Target, a DUF192 domain-containing protein from Myxococcia: MRWIVLAGSLVFASCRSSSAPVEPGAPARSVAPARVTPPARTGPSVRVLRQSGAPVDISVEVVREPRTRERGLMFRRDMDEDHGMIFVFPRPDHQVFWMHNTILPLDMIFIRADRTILGIVKNATPETDDPREVPGDSLYVLEVNGGFSDRHHLSAGDRVEFTDIPPASE

Starting nanobody, numbered sequentially along the chain: QVQLVESGGGLVQAGGSLRLSCAASGSIFSSLVVGWYRQAPGKQRDFLAVIKSDGSTNYADSVKGRFTISRDNAKNTAYLQMNSLKVEDTAVYYCAAWKPSRFAKPYWGQGTQVTVSS

In silico complex, binder last:
């Protein structure tokens, strides 16, 4: 978890980390709201490597089976800004999504097998059955809150990195 | 499996009407959502209308008030009534059907040509 410490005083000897000094007796753990500590269970996540700006990290629920993909985010009333759902398919195909029984507005981020963003359907209207799709084949679809892609400047061609996202089971 | 066959296309003068049919073979039509789409040469396929298994509908703005989607589950058939046709409505018309879900691969028909002459 800690590559070290790091922002030290010295070059190449250790630590750096946050510009914060980082040790006990040093200023308390980061005053940031988030914990820096090692032990929390880290769930599955997607990191988007934007063409400009820092990477964006999104915690995800993973749906990798037919029944869970069909349910998706149905009936969900809220979702944290940095949370989403990743749909994992068994093979690349032209994926079509629907806002069936879906109360949250969503952005749908279609991702190629090579883990680049193929395209984004933005601000899908809740509870509509219009097909949502982009041209081309995707192996993954990442759903986040509507407007997320504009607020965080995500675009087609951005690369993504996965943490703890297993392949489709079926 | 579901197979879809469209019919009822043809040549019609502007201002005229046509009714398209989408006949489903197989067994589960009444549980599916059905939609109509069209594609003009060199353009992407456009959504037109959808009808759910409970009979509720939604329409693209470009066709509201002119087109009406309906279904007859006893005949495994959906319809698109097209009134006040315009030359811009010239396209191949497709029906599609799918399971009501967040993700579903649709079944597609082969399409029927509609040509509106001025």

All structures and outcomes here are computed predictions, and none has been checked by experiment.

Step 1. What happens when the starting nanobody, the first reference, takes K52N in CDR2 along with S101Q and A104K in CDR3?

Prediction: Predicted binding is greatly reduced, and the swaps are dropped. In the reference, binder K52 forms a salt bridge with target D129, S101 rests against target E70, and the A104 backbone hydrogen-bonds to target W98. The variant cannot be placed reliably on the target, so its contacts are unknown and no single swap can be blamed.

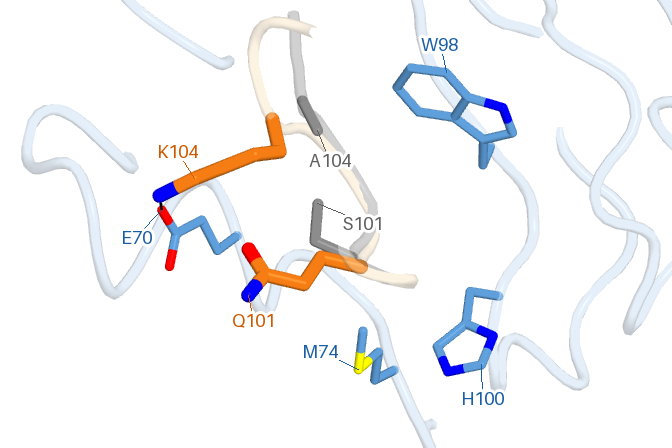
S101Q and A104K near target E70, M74, W98 and H100, with old side chains gray, new ones orange and target residues blue. Each close-up shows one of several predicted models, with close polar atoms joined by dashes; the text goes by what most predictions agree on, which may be fewer bonds.

Step 2. How does A104I in CDR3 fare?

Prediction: It is expected to enhance affinity and becomes the reference. Alanine offers only its backbone hydrogen bond to target W98. Isoleucine pairs backbones with target V96 and packs against target V96, W98 and P131, suggesting that its branched hydrocarbon fills a nonpolar patch. Binder V33 and K52 also reach target W98, and K52 gains a hydrogen bond to target H100, while binder Y37 leaves target P131.

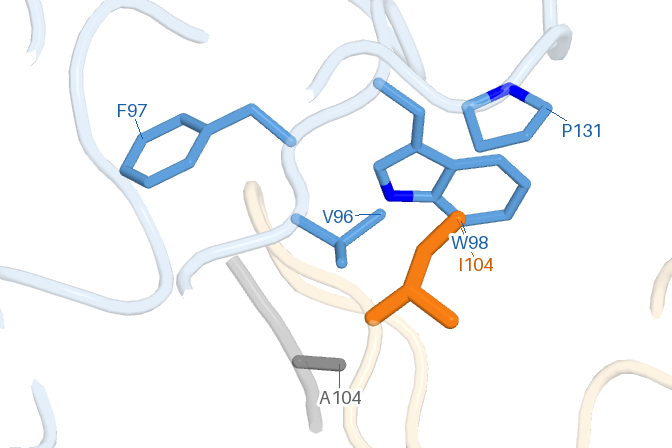
A104I with target V96, F97, W98 and P131.

Step 3. What does R102H do in the middle of CDR3?

Prediction: Predicted binding is reduced, so the reference stands. Both residues hydrogen-bond to target T102 and the backbones of target E70 and W98, and both lie against target M74, F87 and F97. Arginine's salt bridge to target E143, however, becomes a hydrogen bond from the shorter, usually neutral histidine. Losing that charge pair may be the cost in this setting.

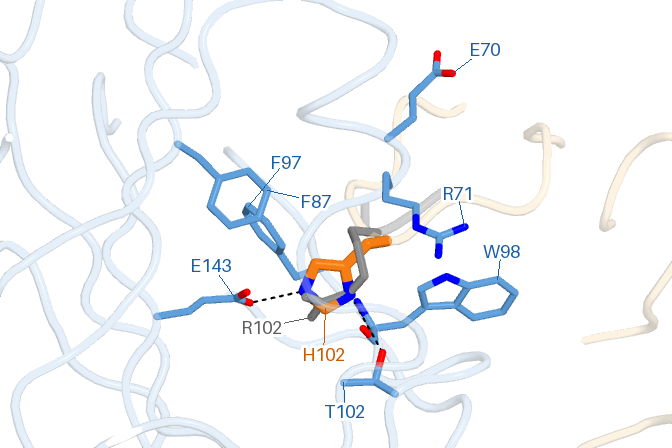
R102H among target E70, F87, F97, W98, T102 and E143.

Step 4. What follows from V50F in CDR2?

Prediction: Predicted binding is essentially unchanged, and valine stays. Valine touches target D129, and the larger ring also reaches target W98. Meanwhile binder F47 loses its packing on target P131, as does binder N58 on target D129, so gains and losses may cancel.

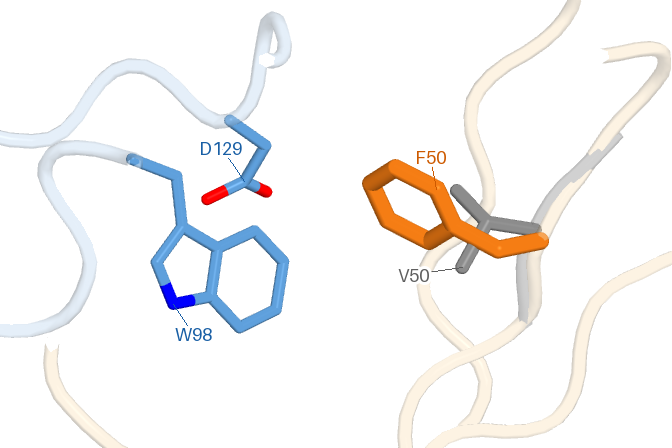
V50F beside target W98 and D129, with the old binder laid onto the new pose.

Step 5. How do the adjacent CDR3 swaps S101T, R102H and F103R act together?

Prediction: Predicted binding is improved, and all three enter the reference. Binder T101 keeps serine's contacts with target E70 and W98, and H102 again trades the salt bridge with target E143 for a hydrogen bond. Binder R103 gives up phenylalanine's packing on target R69 and E70, still lies along target F89 and F97, and adds a hydrogen bond to target Q95. Arginine's long stem and polar tip plausibly suit this mixed surface. Since R102H alone is unfavorable, one or both neighboring swaps seem to compensate, but their shares cannot be separated.

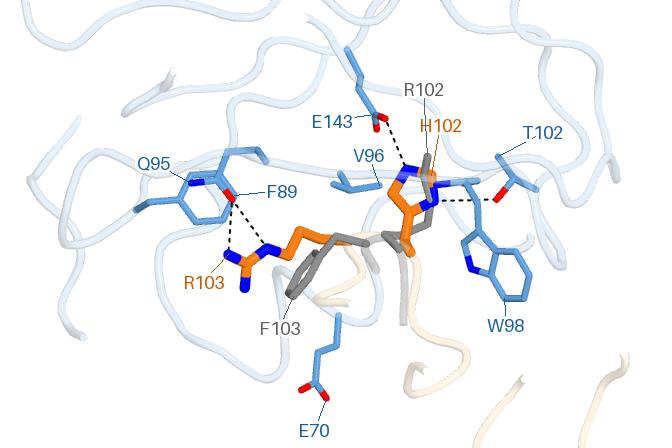
R102H and F103R with target E70, F89, Q95, W98, T102 and E143.

Step 6. What is the effect of P106R, near the end of CDR3?

Prediction: Little change in affinity is expected, and proline is retained. Arginine preserves the contact with target V96 and adds a salt bridge to target E133. The new pair may only just repay the cost of shedding water and restraining a flexible side chain.

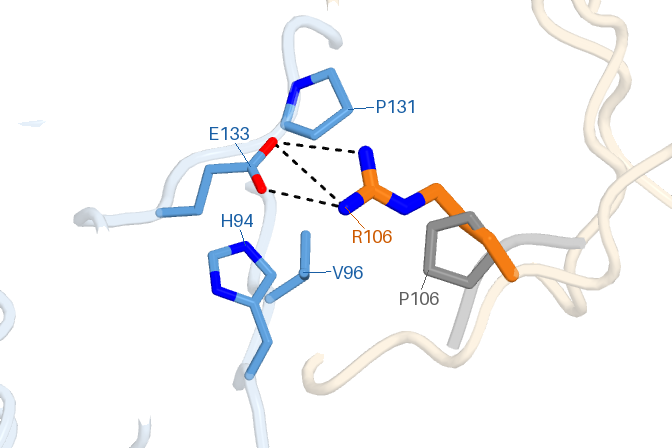
P106R near target H94, V96, P131 and E133.

Step 7. How does the design respond to N58S in CDR2?

Prediction: This swap is expected to enhance affinity and is carried forward. Asparagine and the smaller serine both touch target D129 and hydrogen-bond to it, so the contacts do not explain the gain.

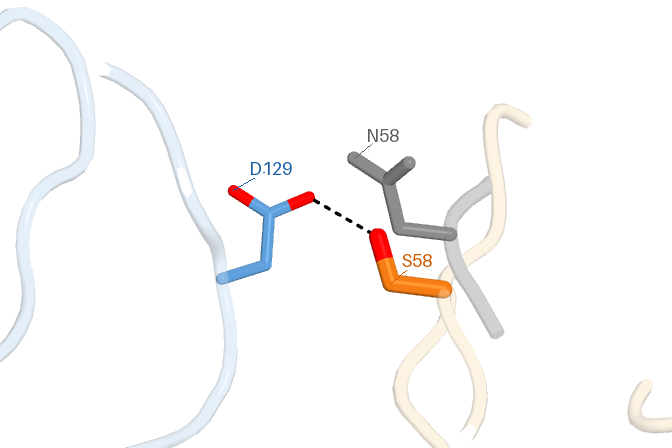
N58S next to target D129.

Step 8. What comes of R103P in CDR3?

Prediction: Predicted binding is sharply reduced, and arginine stays. Proline keeps the contacts with target F89 and F97, adds target R69 and F87, and removes a positive charge from beside R69. Yet the hydrogen bond to target Q95 disappears, as does the salt bridge from binder K99 to target E70. Proline's rigid ring may also strain a stretch where both neighbors bond to the target through their backbones.

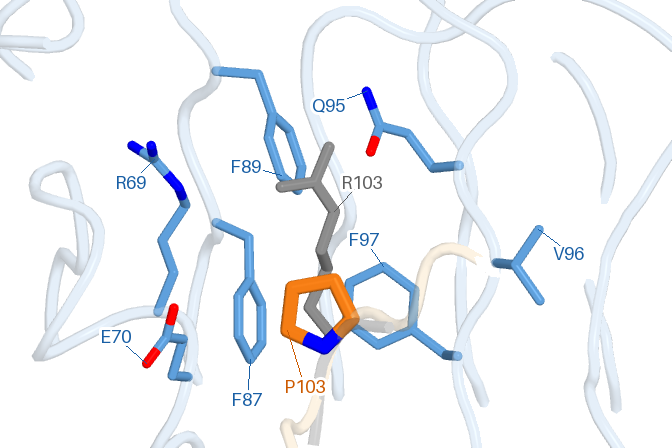
R103P among target R69, E70, F87, F89, Q95 and F97.

Step 9. What if S58R in CDR2 is combined with H102Q and I104F in CDR3?

Prediction: The set is expected to reduce affinity greatly and is discarded. Binder R58 pairs with target D130 in place of serine's bond to D129. Binder Q102 retains contact only with target E70 and W98, losing histidine's bonds to target T102 and E143. Binder F104 leaves isoleucine's patch for target R69, E70, F89 and F97, and the nanobody shifts. The loop appears to be unseated, though no one swap can be singled out.

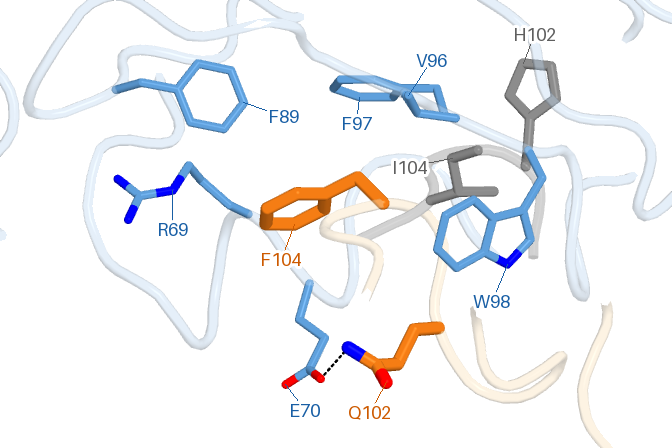
H102Q and I104F with target R69, E70, F89, V96, F97 and W98, the old binder laid onto the new pose.

Step 10. Where does P100Y in CDR3 leave the design?

Prediction: Predicted binding is about the same, so the reference holds. Tyrosine keeps proline's contact with target W98 and extends to target H100. Binder K52 slips off target W98 and binder S58 off target D129, which may offset the extra surface covered.

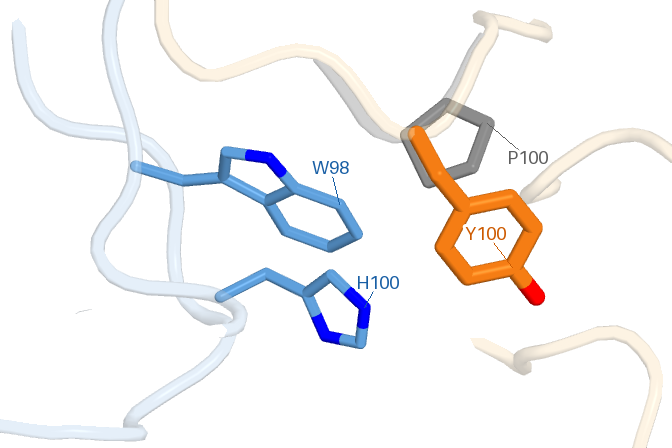
P100Y beside target W98 and H100.

Step 11. How does V50I in CDR2 compare with the reference?

Prediction: Affinity is expected to fall, and the swap is not kept. Isoleucine adds target W98 to valine's contact with target D129, while binder K52 and S58 lose their packing on W98 and D129, respectively. Phenylalanine makes a similar trade in step 4 without penalty, so bulk alone does not explain the result.

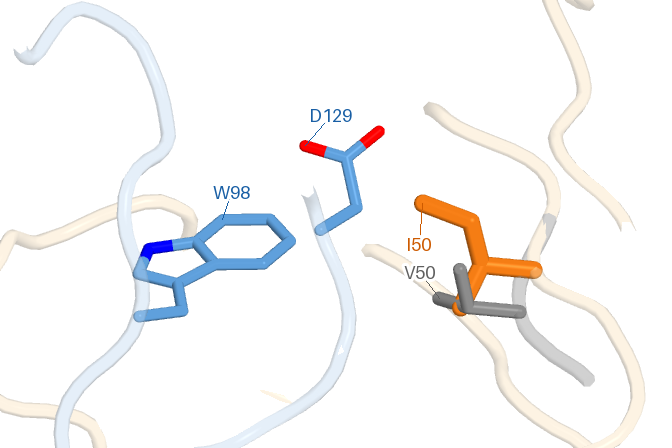
V50I with target W98 and D129.

Step 12. What results from V50I and S58N in CDR2 together with P100S in CDR3?

Prediction: Predicted binding is strongly reduced, and none is adopted. Binder I50 still touches target D129 and S100 still touches target W98, but N58 only grazes target D129 and D130, without serine's hydrogen bond. Steps 7 and 11 already count against N58 and I50. Removing proline may loosen the loop too, although that swap is not isolated.

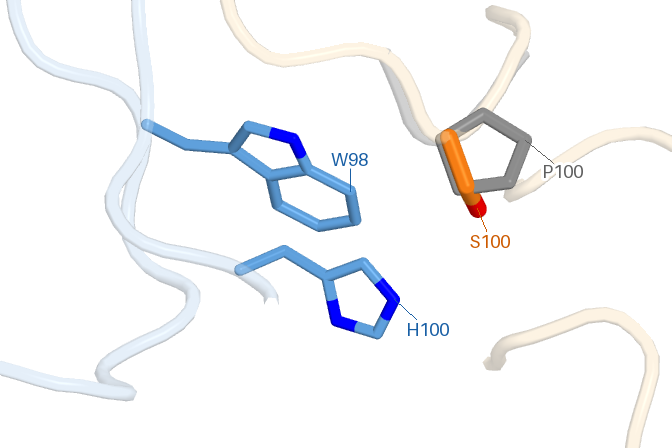
P100S near target W98 and H100.

Step 13. What does K52V in CDR2 change?

Prediction: Modelled affinity stays about level, and lysine remains. Valine gives up the salt bridge to target D129 and the contact with target W98, but touches target H100 and D129, while binder I104 picks up target F97. The charge pair thus seems dispensable, or replaceable by packing.

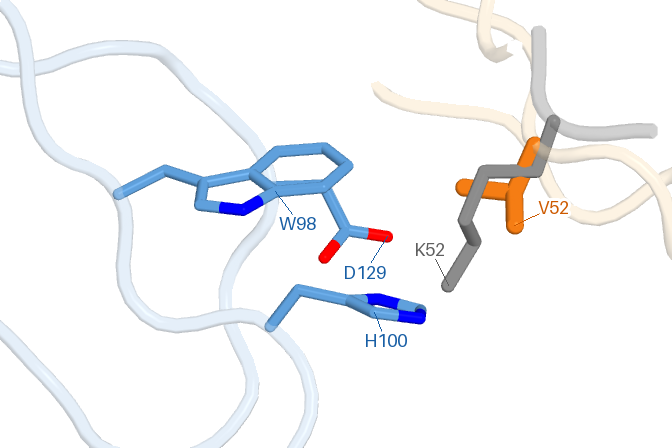
K52V with target W98, H100 and D129.

Step 14. How does CDR3 take P100S, I104Y and K105H at once?

Prediction: A large reduction in affinity is expected, so the reference is kept. Binder S100 exchanges proline's packing on target W98 for a backbone hydrogen bond to target H100. Binder Y104 moves to target R69, E70, F89 and F97. Binder H105, replacing a lysine with no lasting contact, takes over the backbone pairing with target V96. The nanobody repositions, with this segment apparently slipping by one residue. The resemblance to step 9 suggests that an aromatic ring fits isoleucine's site poorly, though both steps include other swaps.

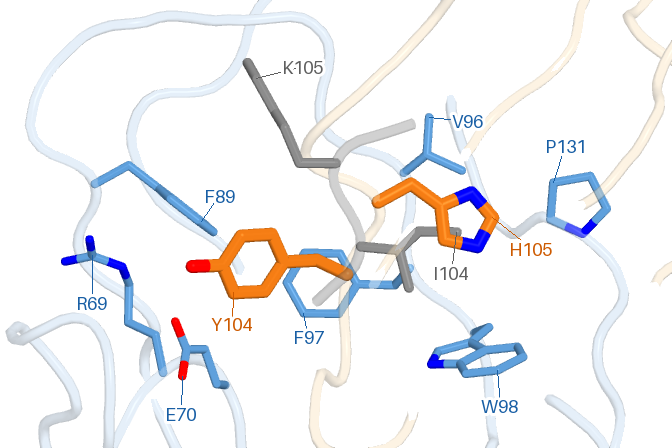
I104Y and K105H among target R69, E70, F89, V96, F97, W98 and P131.

Step 15. What happens with V33A in CDR1?

Prediction: Predicted binding is improved, making this the reference. Alanine touches target W98 just as valine does. Binder K52 now packs against target H100 and hydrogen-bonds to it, while binder S58 loses its hold on target D129. A smaller side chain may let this face of the nanobody settle more comfortably around target W98 and H100.

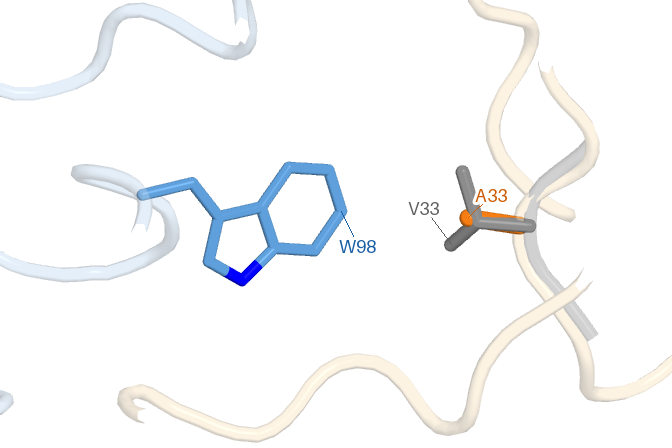
V33A beside target W98.

Step 16. What is the outcome of I104G in CDR3?

Prediction: The swap is expected to reduce affinity severely, and isoleucine stays. Glycine preserves the backbone pairing with target V96 but loses the packing on target V96, W98 and P131. The nanobody moves, and binder A33 and K52 come away from target W98. This single swap points to the isoleucine side chain as an anchor, with glycine's flexibility perhaps adding to the loss.

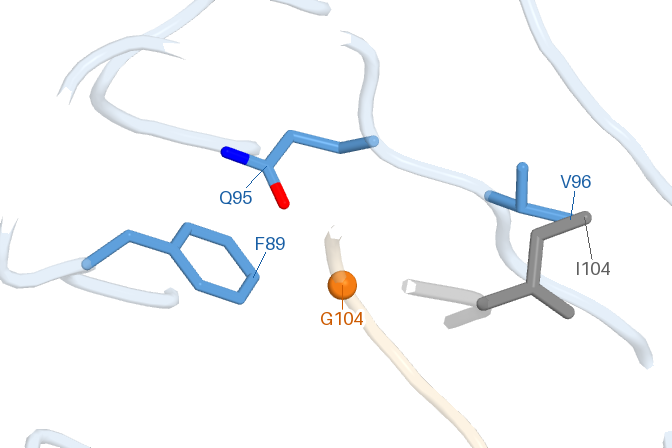
I104G near target F89, Q95 and V96, with the old binder laid onto the new pose.

Step 17. How does S58Y in CDR2 fare?

Prediction: Predicted binding is practically unchanged, and serine is retained. In this reference serine only brushes target D129, whereas tyrosine lies across target T128, D129 and D130 and hydrogen-bonds to D130. Displacing water from this acidic loop may cost about as much as the new contacts return.

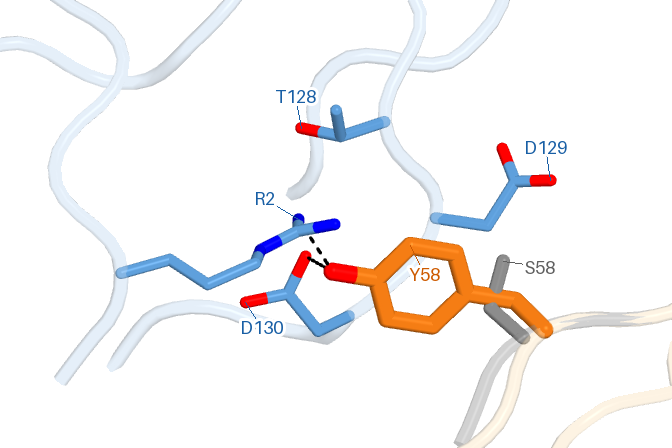
S58Y with target R2, T128, D129 and D130.

The best design overall comes from step 15. It carries V33A, N58S, S101T, R102H, F103R and A104I, its interface is modelled with confidence, and its predicted binding is greatly improved over the start.

Final sequence: QVQLVESGGGLVQAGGSLRLSCAASGSIFSSLAVGWYRQAPGKQRDFLAVIKSDGSTSYADSVKGRFTISRDNAKNTAYLQMNSLKVEDTAVYYCAAWKPTHRIKPYWGQGTQVTVSS

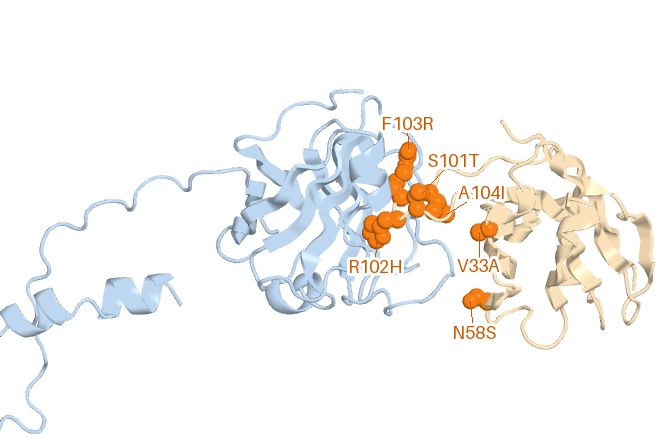
The whole final complex, with the target pale blue, the binder pale orange and side chains that differ from the start as orange spheres.

The predictions favor a binder whose CDR3 positions 101 to 104 carry the interface, forming backbone hydrogen bonds with target E70, V96 and W98. The clearest preference is for a branched aliphatic side chain, isoleucine, at binder position 104, against target V96, W98 and P131. Position 102 suits a residue that can pack among target M74, F87 and F97 while bonding to target T102 and E143. Histidine serves there alongside binder T101 and R103, although arginine is preferred beside the original neighbors. At 103, a long side chain with a polar tip can cover target F89 and F97 and reach target Q95.

Around this core, the predictions favor a small residue at binder position 33 against target W98, valine over isoleucine at 50, and serine over asparagine at 58. Aromatic rings at 50, 58 or 100 and an extra salt bridge from 106 add contacts without raising predicted affinity. The predictions argue against proline at 103, glycine at 104 and, less certainly because they appear only with other swaps, lysine or aromatic rings at 104.